# Shaping a helical minibinder against a tail completion protein

An aspartate lies among the strands of the target, a tail completion protein, placing a negative charge amid largely nonpolar and aromatic neighbours. A 70-residue minibinder lays its first helix across these strands and the adjoining loops. All structures and binding effects described here are computed rather than measured, and they may be mistaken.

Target sequence: MTYTDPVQVLRDAITRATGVKTVRVLQEGSLPDTWPLPLVHVYGVQSQDLDYERISSIAIDVYAKTPTGSGGVGAEALADQVADALAARPVVGASGWVDSVDVSSRLVVRDVYGVVEVVGLNVDATHRPTD

Starting binder sequence: MSESYRIFLLLEMYAFLRQYRVLASRVGDPDMTVEEFDELFEKSNGATDEELEEIYRQMQEALEKVKAKA

The predicted pose of the binder on its target:
């Protein structure tokens, strides 16, 4: 029994909808000088198997340059775009699909040194075996 | 320590917070409560470079222990 990788599906869907790059793992030196913002970090926290499906708890951290005037999309606006992309049923990516994604919580925007804004989404992805 | 590296550590610690809040609720007796974990993170405000790296290491260790129990 093989399950579709829900993190990769969500990454595909987010990038298709927003044009923003995603990563599973942050790299030292990737922000802000090495990797252009904005950036979306998508990672699994835990999974639970039910009779015919798996529910995967996934965290999505949205990073954007702190707005300094008339420029740039902030982290809250980008998080809205991400949530909209994941509202489809199913959510489809190049690597497969998940039945649904439910946003369980959204964390208040956090500013890091006045350089990076961060917004977190907690989601539950419901998916089934590919075979 | 460069500003880029400090930002990296803070973003990683934020991700640790999000994981800990989920996983600690599923462990009956975590060594560190969610409240204690949050307090540890809050020490990063105004921390020196050496303190920041130590807080990062402590948070990472606590998260690894909870992952092992979950």
């Amino acid at each position: 029994m093989t399950y579709t990788d829900p993190v990769q599906v969500l990454r595909d869907a987010i990038t298709r909808a927003t044009g923003v790059k995603t990563v599973r793992v942050l790299q030292e030196g990737s922000l802000p000088d090495t990797w252009p913002l904005p950036l979306v970090h998508v990672y699994g926290v835990q999974s639970q198997d039910l009779d015919y499906e798996r529910i995967s708890s996934i965290a999505i951290d949205v990073y954007a340059k702190t707005p300094t005037g008339s420029g740039g999309v902030g982290a809250e606006a980008l998080a809205d775009q991400v949530a909209d992309a994941l509202a489809a049923r199913p959510v489809v990516g190049a690597s497969g699909w998940v039945d649904s994604v439910d946003v369980s919580s959204r964390l208040v925007v956090r500013d890091v040194y006045g350089v990076v804004e961060v917004v977190g989404l907690n989601v539950d992805a419901t998916h089934r075996p590919t075979d | 320590m460069s500003e880029s590296y400090r930002i990296f550590l803070l973003l990683e610690m934020y991700a640790f917070l999000r994981q800990y809040r989920v996983l600690a609720s599923r462990v009956g007796d975590p060594d560190m409560t969610v409240e204690e974990f949050d307090e540890l993170f809050e020490k990063s405000n105004g921390a020196t470079d050496e303190e920041l790296e130590e807080i990062y290491r402590q948070m990472q260790e606590a998260l690894e222990k909870v992952k092992a129990k979950a």

Each step makes one or more replacements in the reference, the best design so far, and compares the result with it.

## Step 1: Y5K

In terms of predicted binding, Y5K is an improvement over the reference. Tyr5, in the binder's first helix, rests against the target's loop residue Glu28, and lysine keeps that contact. A positive side chain probably suits this acidic neighbour better than an aromatic ring does. Binder Val22 also gains contact with target Gln46. Lys5 is carried forward.

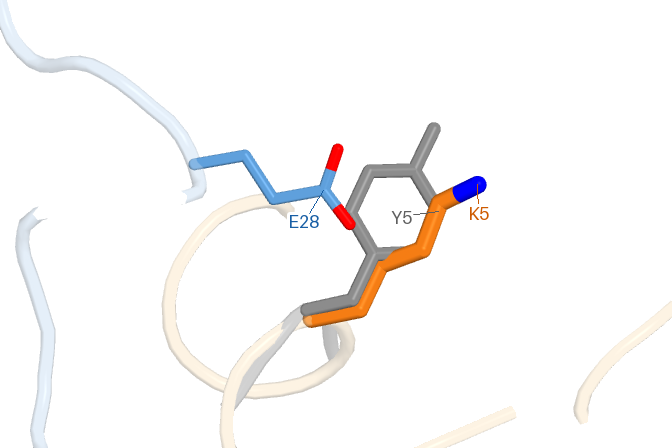
Y5K beside target Glu28, with the old side chain in gray, the new one in orange and the target in blue. Each close-up shows one of several predicted models, with close polar atoms joined by dashes; a bond that most other predictions lack is treated as absent in the text.

## Step 2: S4K

With S4K in place, the binder is predicted to underperform the reference by a wide margin. Binder Ser4 hydrogen-bonds to the backbone of target Leu31 and touches Pro32. Lysine lies against target Glu28 and Leu31 without that bond, suggesting that this loop prefers a short polar partner. Ser4 stays.

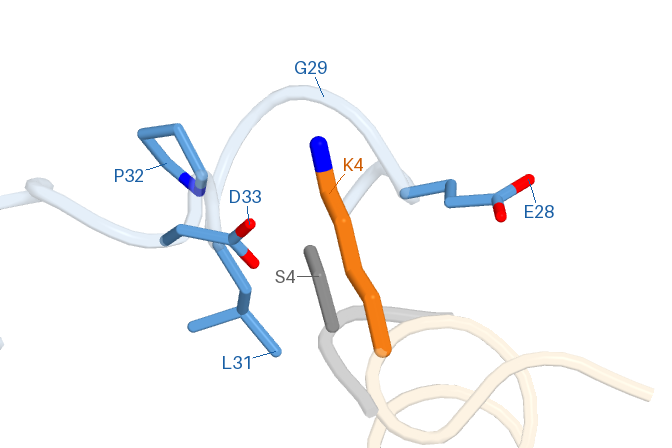
S4K beside target Glu28, Gly29, Leu31, Pro32 and Asp33.

## Step 3: E42W

The replacement here is E42W, and predicted binding worsens. Glu42, in the binder's second helix, forms a salt bridge with target Arg110, whereas tryptophan only grazes that residue. Losing the charge pair is the likely cost, and binder Tyr14 also loses touch with Arg110. Glu42 stays.

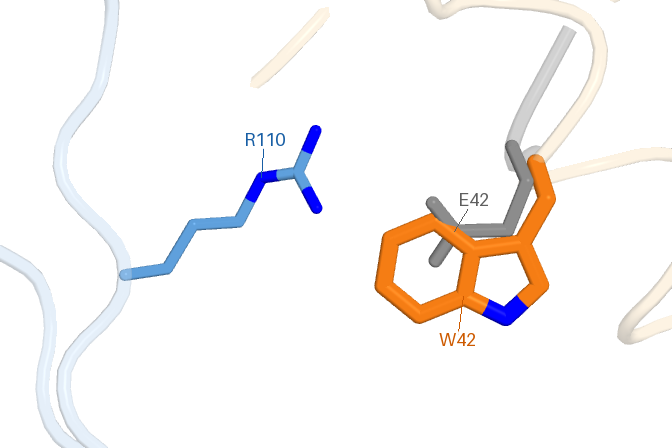
E42W beside target Arg110.

## Step 4: Y14F

For modelled binding, Y14F is a setback from the reference. Binder Tyr14 lies over target Asp61, Leu107, Arg110 and Val118 and hydrogen-bonds to the backbone of Gly120. Phenylalanine covers much the same patch but loses the bond and the Arg110 contact, so the hydroxyl seems useful in this setting. Tyr14 stays.

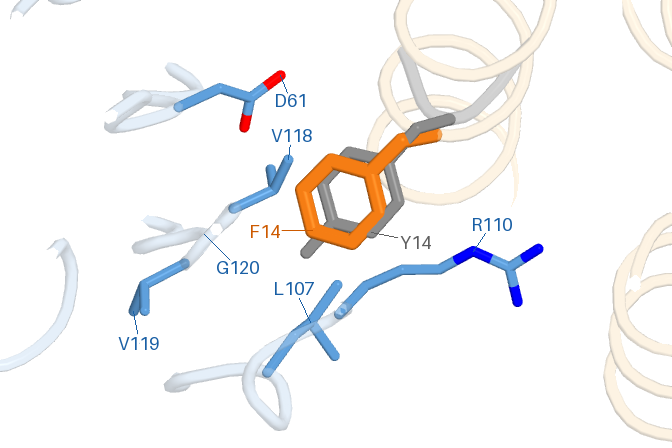
Y14F among target Asp61, Leu107, Arg110, Val118, Val119 and Gly120.

## Step 5: L52I

With L52I, the binder is expected to fall short of the reference. Position 52 lies in the binder's third helix, and either side chain merely brushes target Tyr113. The contacts do not explain the decline. Leu52 stays.

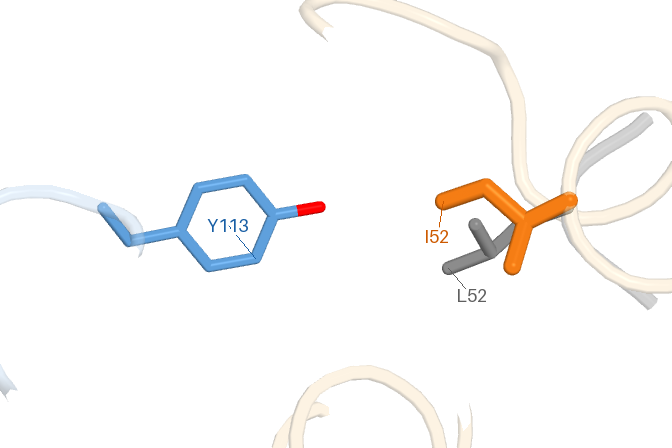
L52I near target Tyr113.

## Step 6: F8R

The next replacement is F8R, and computed binding worsens sharply. Binder Phe8 nestles against the target loop at Leu26, Gln27 and Glu28. The arginine variant cannot be placed reliably, so its contacts are unknown. Plausibly, a flexible charged chain cannot supply the ring's broad nonpolar surface. Phe8 stays.

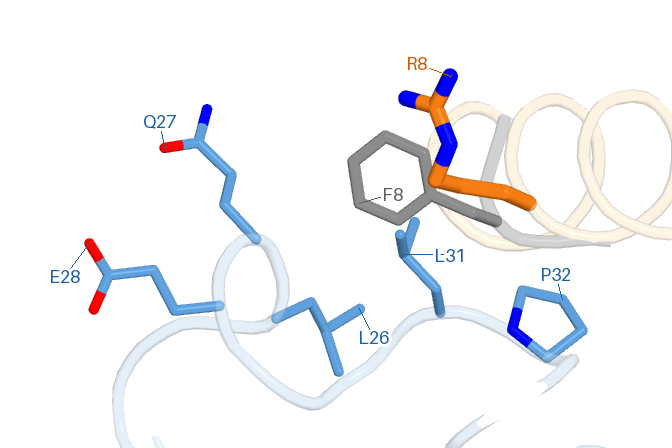
F8R near target Leu26, Gln27, Glu28, Leu31 and Pro32.

## Step 7: R6K

In predicted binding, R6K is a move backward from the reference. Both side chains lean on target Tyr113, but arginine's flat guanidinium group may suit the ring better. The salt bridge between binder Glu42 and target Arg110 also disappears, so the cost need not be local. Arg6 stays.

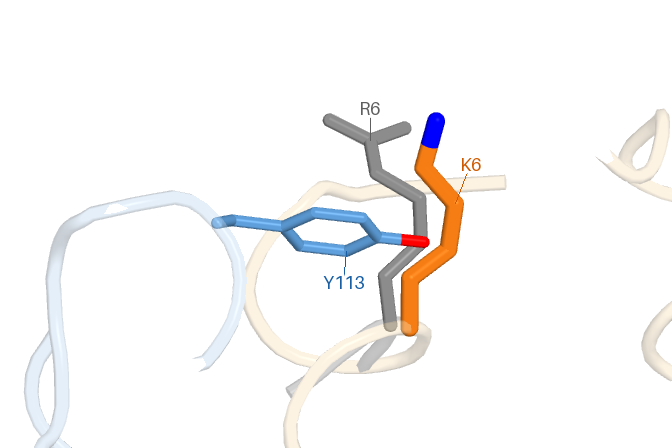
R6K beside target Tyr113.

## Step 8: E3L, I7L, Q19R and R26Y

With E3L, I7L, Q19R and R26Y together, the binder is predicted to fall far behind the reference. Binder position 3 remains marginal, and Arg19 keeps glutamine's contacts with target Tyr43 and Val45. Leucine at position 7 loses isoleucine's contact with target Val115, while tyrosine at 26 loses arginine's hydrogen bond to target Gln46. Either loss could matter, but no single replacement can be blamed. None is kept.

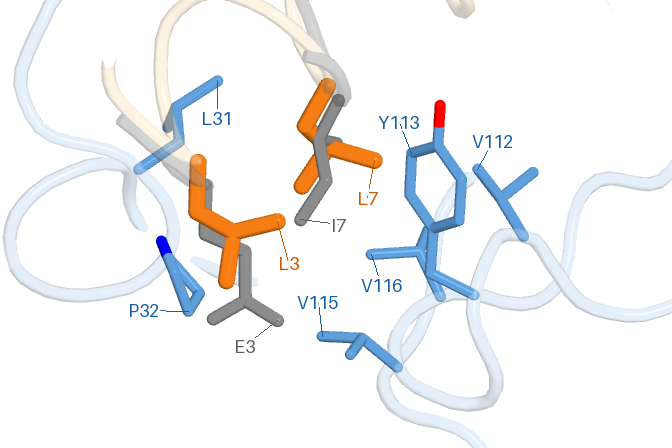
I7L and E3L near target Leu31, Pro32, Val112, Tyr113, Val115 and Val116.

## Step 9: R18Q

Here the replacement is R18Q, and predicted binding improves greatly. Binder Arg18 reaches across the target's strands, forming a salt bridge with Asp61 and hydrogen bonds to Asn122 and the backbone of Leu121. Glutamine keeps those hydrogen bonds, trades the salt bridge for a hydrogen bond to Asp61, and adds a bond from its own backbone to Asn122.

Nearby, binder Tyr14, Arg21 and Val22 gain contacts with target Gly120, Leu107 and Asn122, respectively. The shorter amide may let the helix settle closer while still satisfying the polar groups, a benefit that could outweigh pairing opposite charges. Gln18 is carried forward.

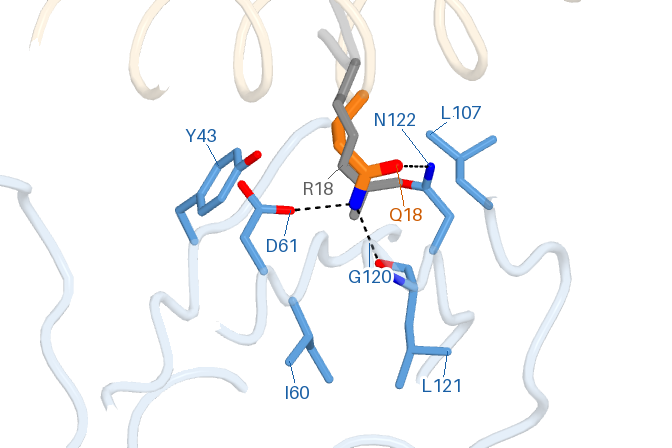
R18Q among target residues including Asp61, Gly120, Leu121 and Asn122.

## Step 10: S4Y, F8Y, Q18I and F41Y

In terms of computed binding, the combination of S4Y, F8Y, Q18I and F41Y is a large setback from the reference. Binder Tyr4 loses serine's hydrogen bond, which in this reference goes to the backbone of target Gly29. Binder Tyr8 retains only target Glu28 from phenylalanine's loop contacts. Isoleucine at 18 keeps the backbone bond to target Asn122 but cannot make glutamine's side-chain bonds.

These losses probably outweigh the new hydrogen bond from binder Tyr41 to target Arg110, although their separate shares are unknown. The reference is unchanged.

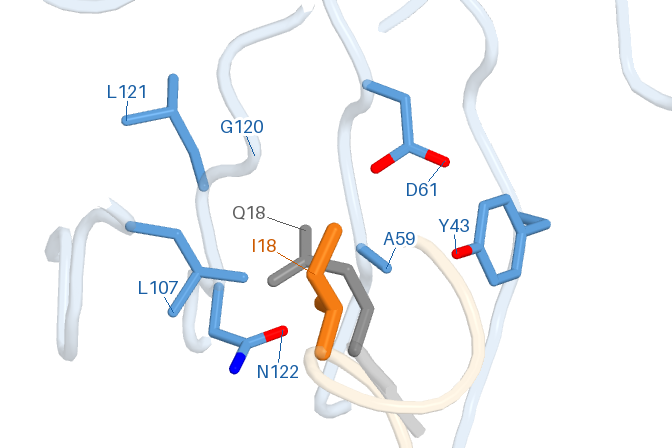
Q18I among target residues including Ala59, Asp61, Leu107 and Asn122.

## Step 11: Y14F

With Y14F now made alongside Gln18, the binder is predicted to roughly match the reference. Phenylalanine again keeps most ring contacts while losing the bond to target Gly120 and the contact with Arg110. The same replacement is costly in step 4, so the hydroxyl's value seems to depend on its surroundings; perhaps binder Gln18 holds this region well enough without it. Tyr14 stays.

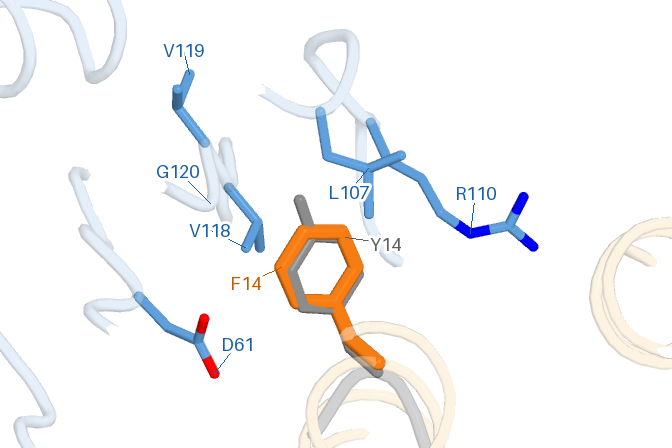
Y14F with target Asp61, Leu107, Arg110, Val118, Val119 and Gly120.

## Step 12: E3K

The replacement is E3K, and modelled binding holds. Glu3, near the start of the binder's first helix, touches target Tyr113, while lysine only skims Tyr113 and Val115. Tolerance of a charge reversal suggests that charge matters little at this edge. Glu3 stays.

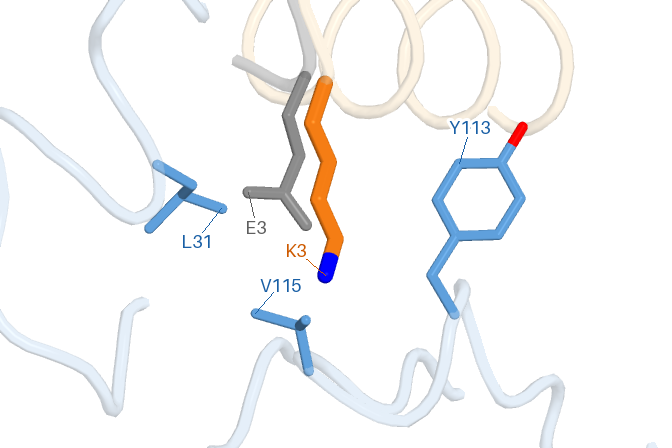
E3K near target Leu31, Tyr113 and Val115.

## Step 13: S4K, F8Y, A15S and Q18R

For predicted binding, the set S4K, F8Y, A15S and Q18R is a large loss relative to the reference. Binder Lys4 gives up the bond to target Gly29, binder Tyr8 exchanges target Trp35 for Leu31, and binder Ser15 adds a hydrogen bond to target Tyr43. Arginine at 18 restores the salt bridge with target Asp61 but loses the backbone bond to Asn122.

Steps 2 and 9 make Lys4 and Arg18 likely contributors, while the effects of Tyr8 and Ser15 remain unresolved. None is kept.

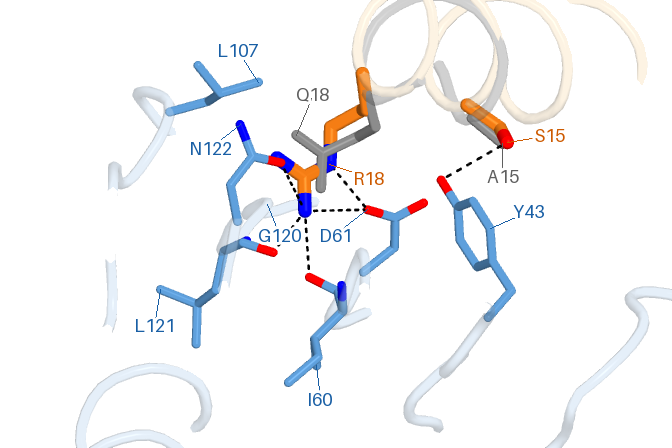
Q18R and A15S among target residues including Tyr43, Ile60, Asp61 and Asn122.

## Step 14: L23F

With L23F in place, the binder is expected to perform about as well as the reference. Both side chains, late in the first helix, meet target Val45 and Gln46, so the larger ring finds no new partner. Binder Asn45 gains hydrogen bonds to the target backbone at Asp111 and Tyr113, but contacts are lost elsewhere. Leu23 stays.

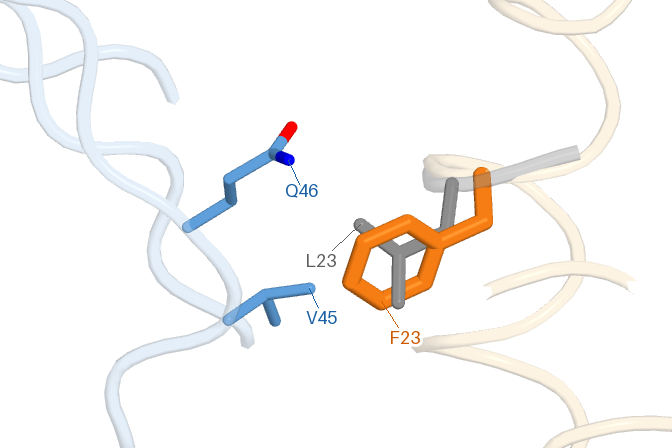
L23F beside target Val45 and Gln46.

## Step 15: E3L, L10V, M13A and N45L

The replacements are E3L, L10V, M13A and N45L, and predicted binding improves. Binder Leu3 keeps the contact with target Tyr113, and binder Val10 adds Tyr113 to leucine's contact with target Val112. In the binder's second helix, Leu45 lightly touches target Asp111 and Tyr113, where asparagine has no lasting contact. Neither side chain at position 13 steadily engages the target.

A more nonpolar setting for Tyr113 may explain the gain, but no replacement can be credited alone. All four are carried forward.

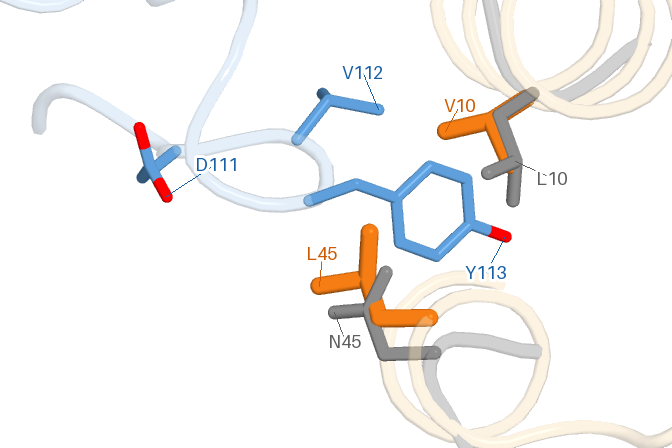
L10V and N45L near target Asp111, Val112 and Tyr113.

## Step 16: L45E

In computed binding, L45E is neither a gain nor a loss relative to the reference. Glutamate exchanges leucine's faint contacts for a salt bridge with target Arg110. That arginine already pairs with binder Glu42, so another acidic partner may add little. Leu45 stays.

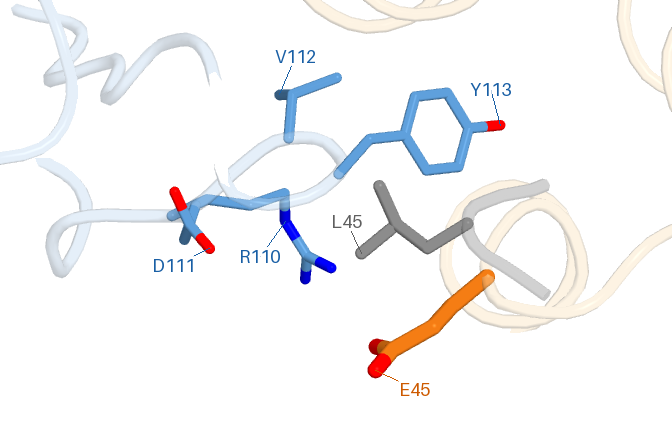
L45E near target Arg110, Asp111, Val112 and Tyr113.

## What the target wants from a binder

The best design comes from step 15 and carries E3L, Y5K, L10V, M13A, R18Q and N45L. It is predicted to bind far better than the starting design, and its interface is modelled with confidence.

Final binder sequence: MSLSKRIFLVLEAYAFLQQYRVLASRVGDPDMTVEEFDELFEKSLGATDEELEEIYRQMQEALEKVKAKA

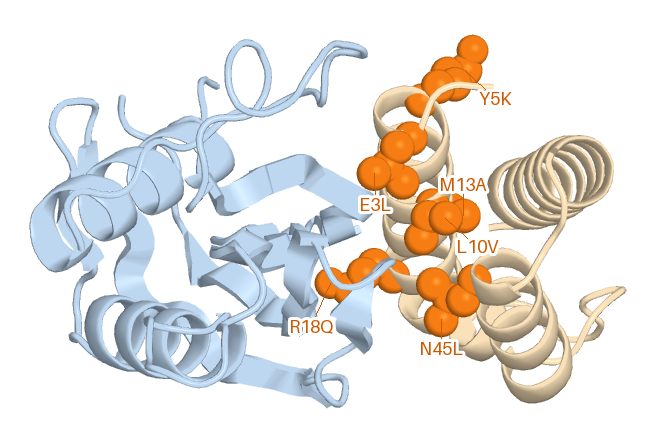
The whole final complex, with the target in pale blue, the binder in pale orange and side chains that differ from the start as orange spheres.

The predictions favor an interface carried mainly by the binder's first helix. Over the strands, they favor glutamine at position 18, hydrogen-bonded to target Asp61, Leu121 and Asn122, beside an aromatic ring at 14 whose hydroxyl appears optional once Gln18 is present. Position 23 accepts either leucine or phenylalanine.

Against the target loop around Glu28, the favored binder residues are a small, hydrogen-bonding serine at 4, a positive lysine at 5 and phenylalanine at 8. Around target Tyr113, they are arginine at 6 and, on evidence from combined replacements only, aliphatic side chains at 3, 7 and 10. The second helix contributes glutamate at 42 opposite target Arg110.

The predictions argue against lysine at 4 or 6, arginine at 8 or 18, tryptophan at 42 and, for unclear reasons, isoleucine at 52. They favor side chains that fit the local shape and polar groups, since a salt bridge alone does not ensure better modelled binding.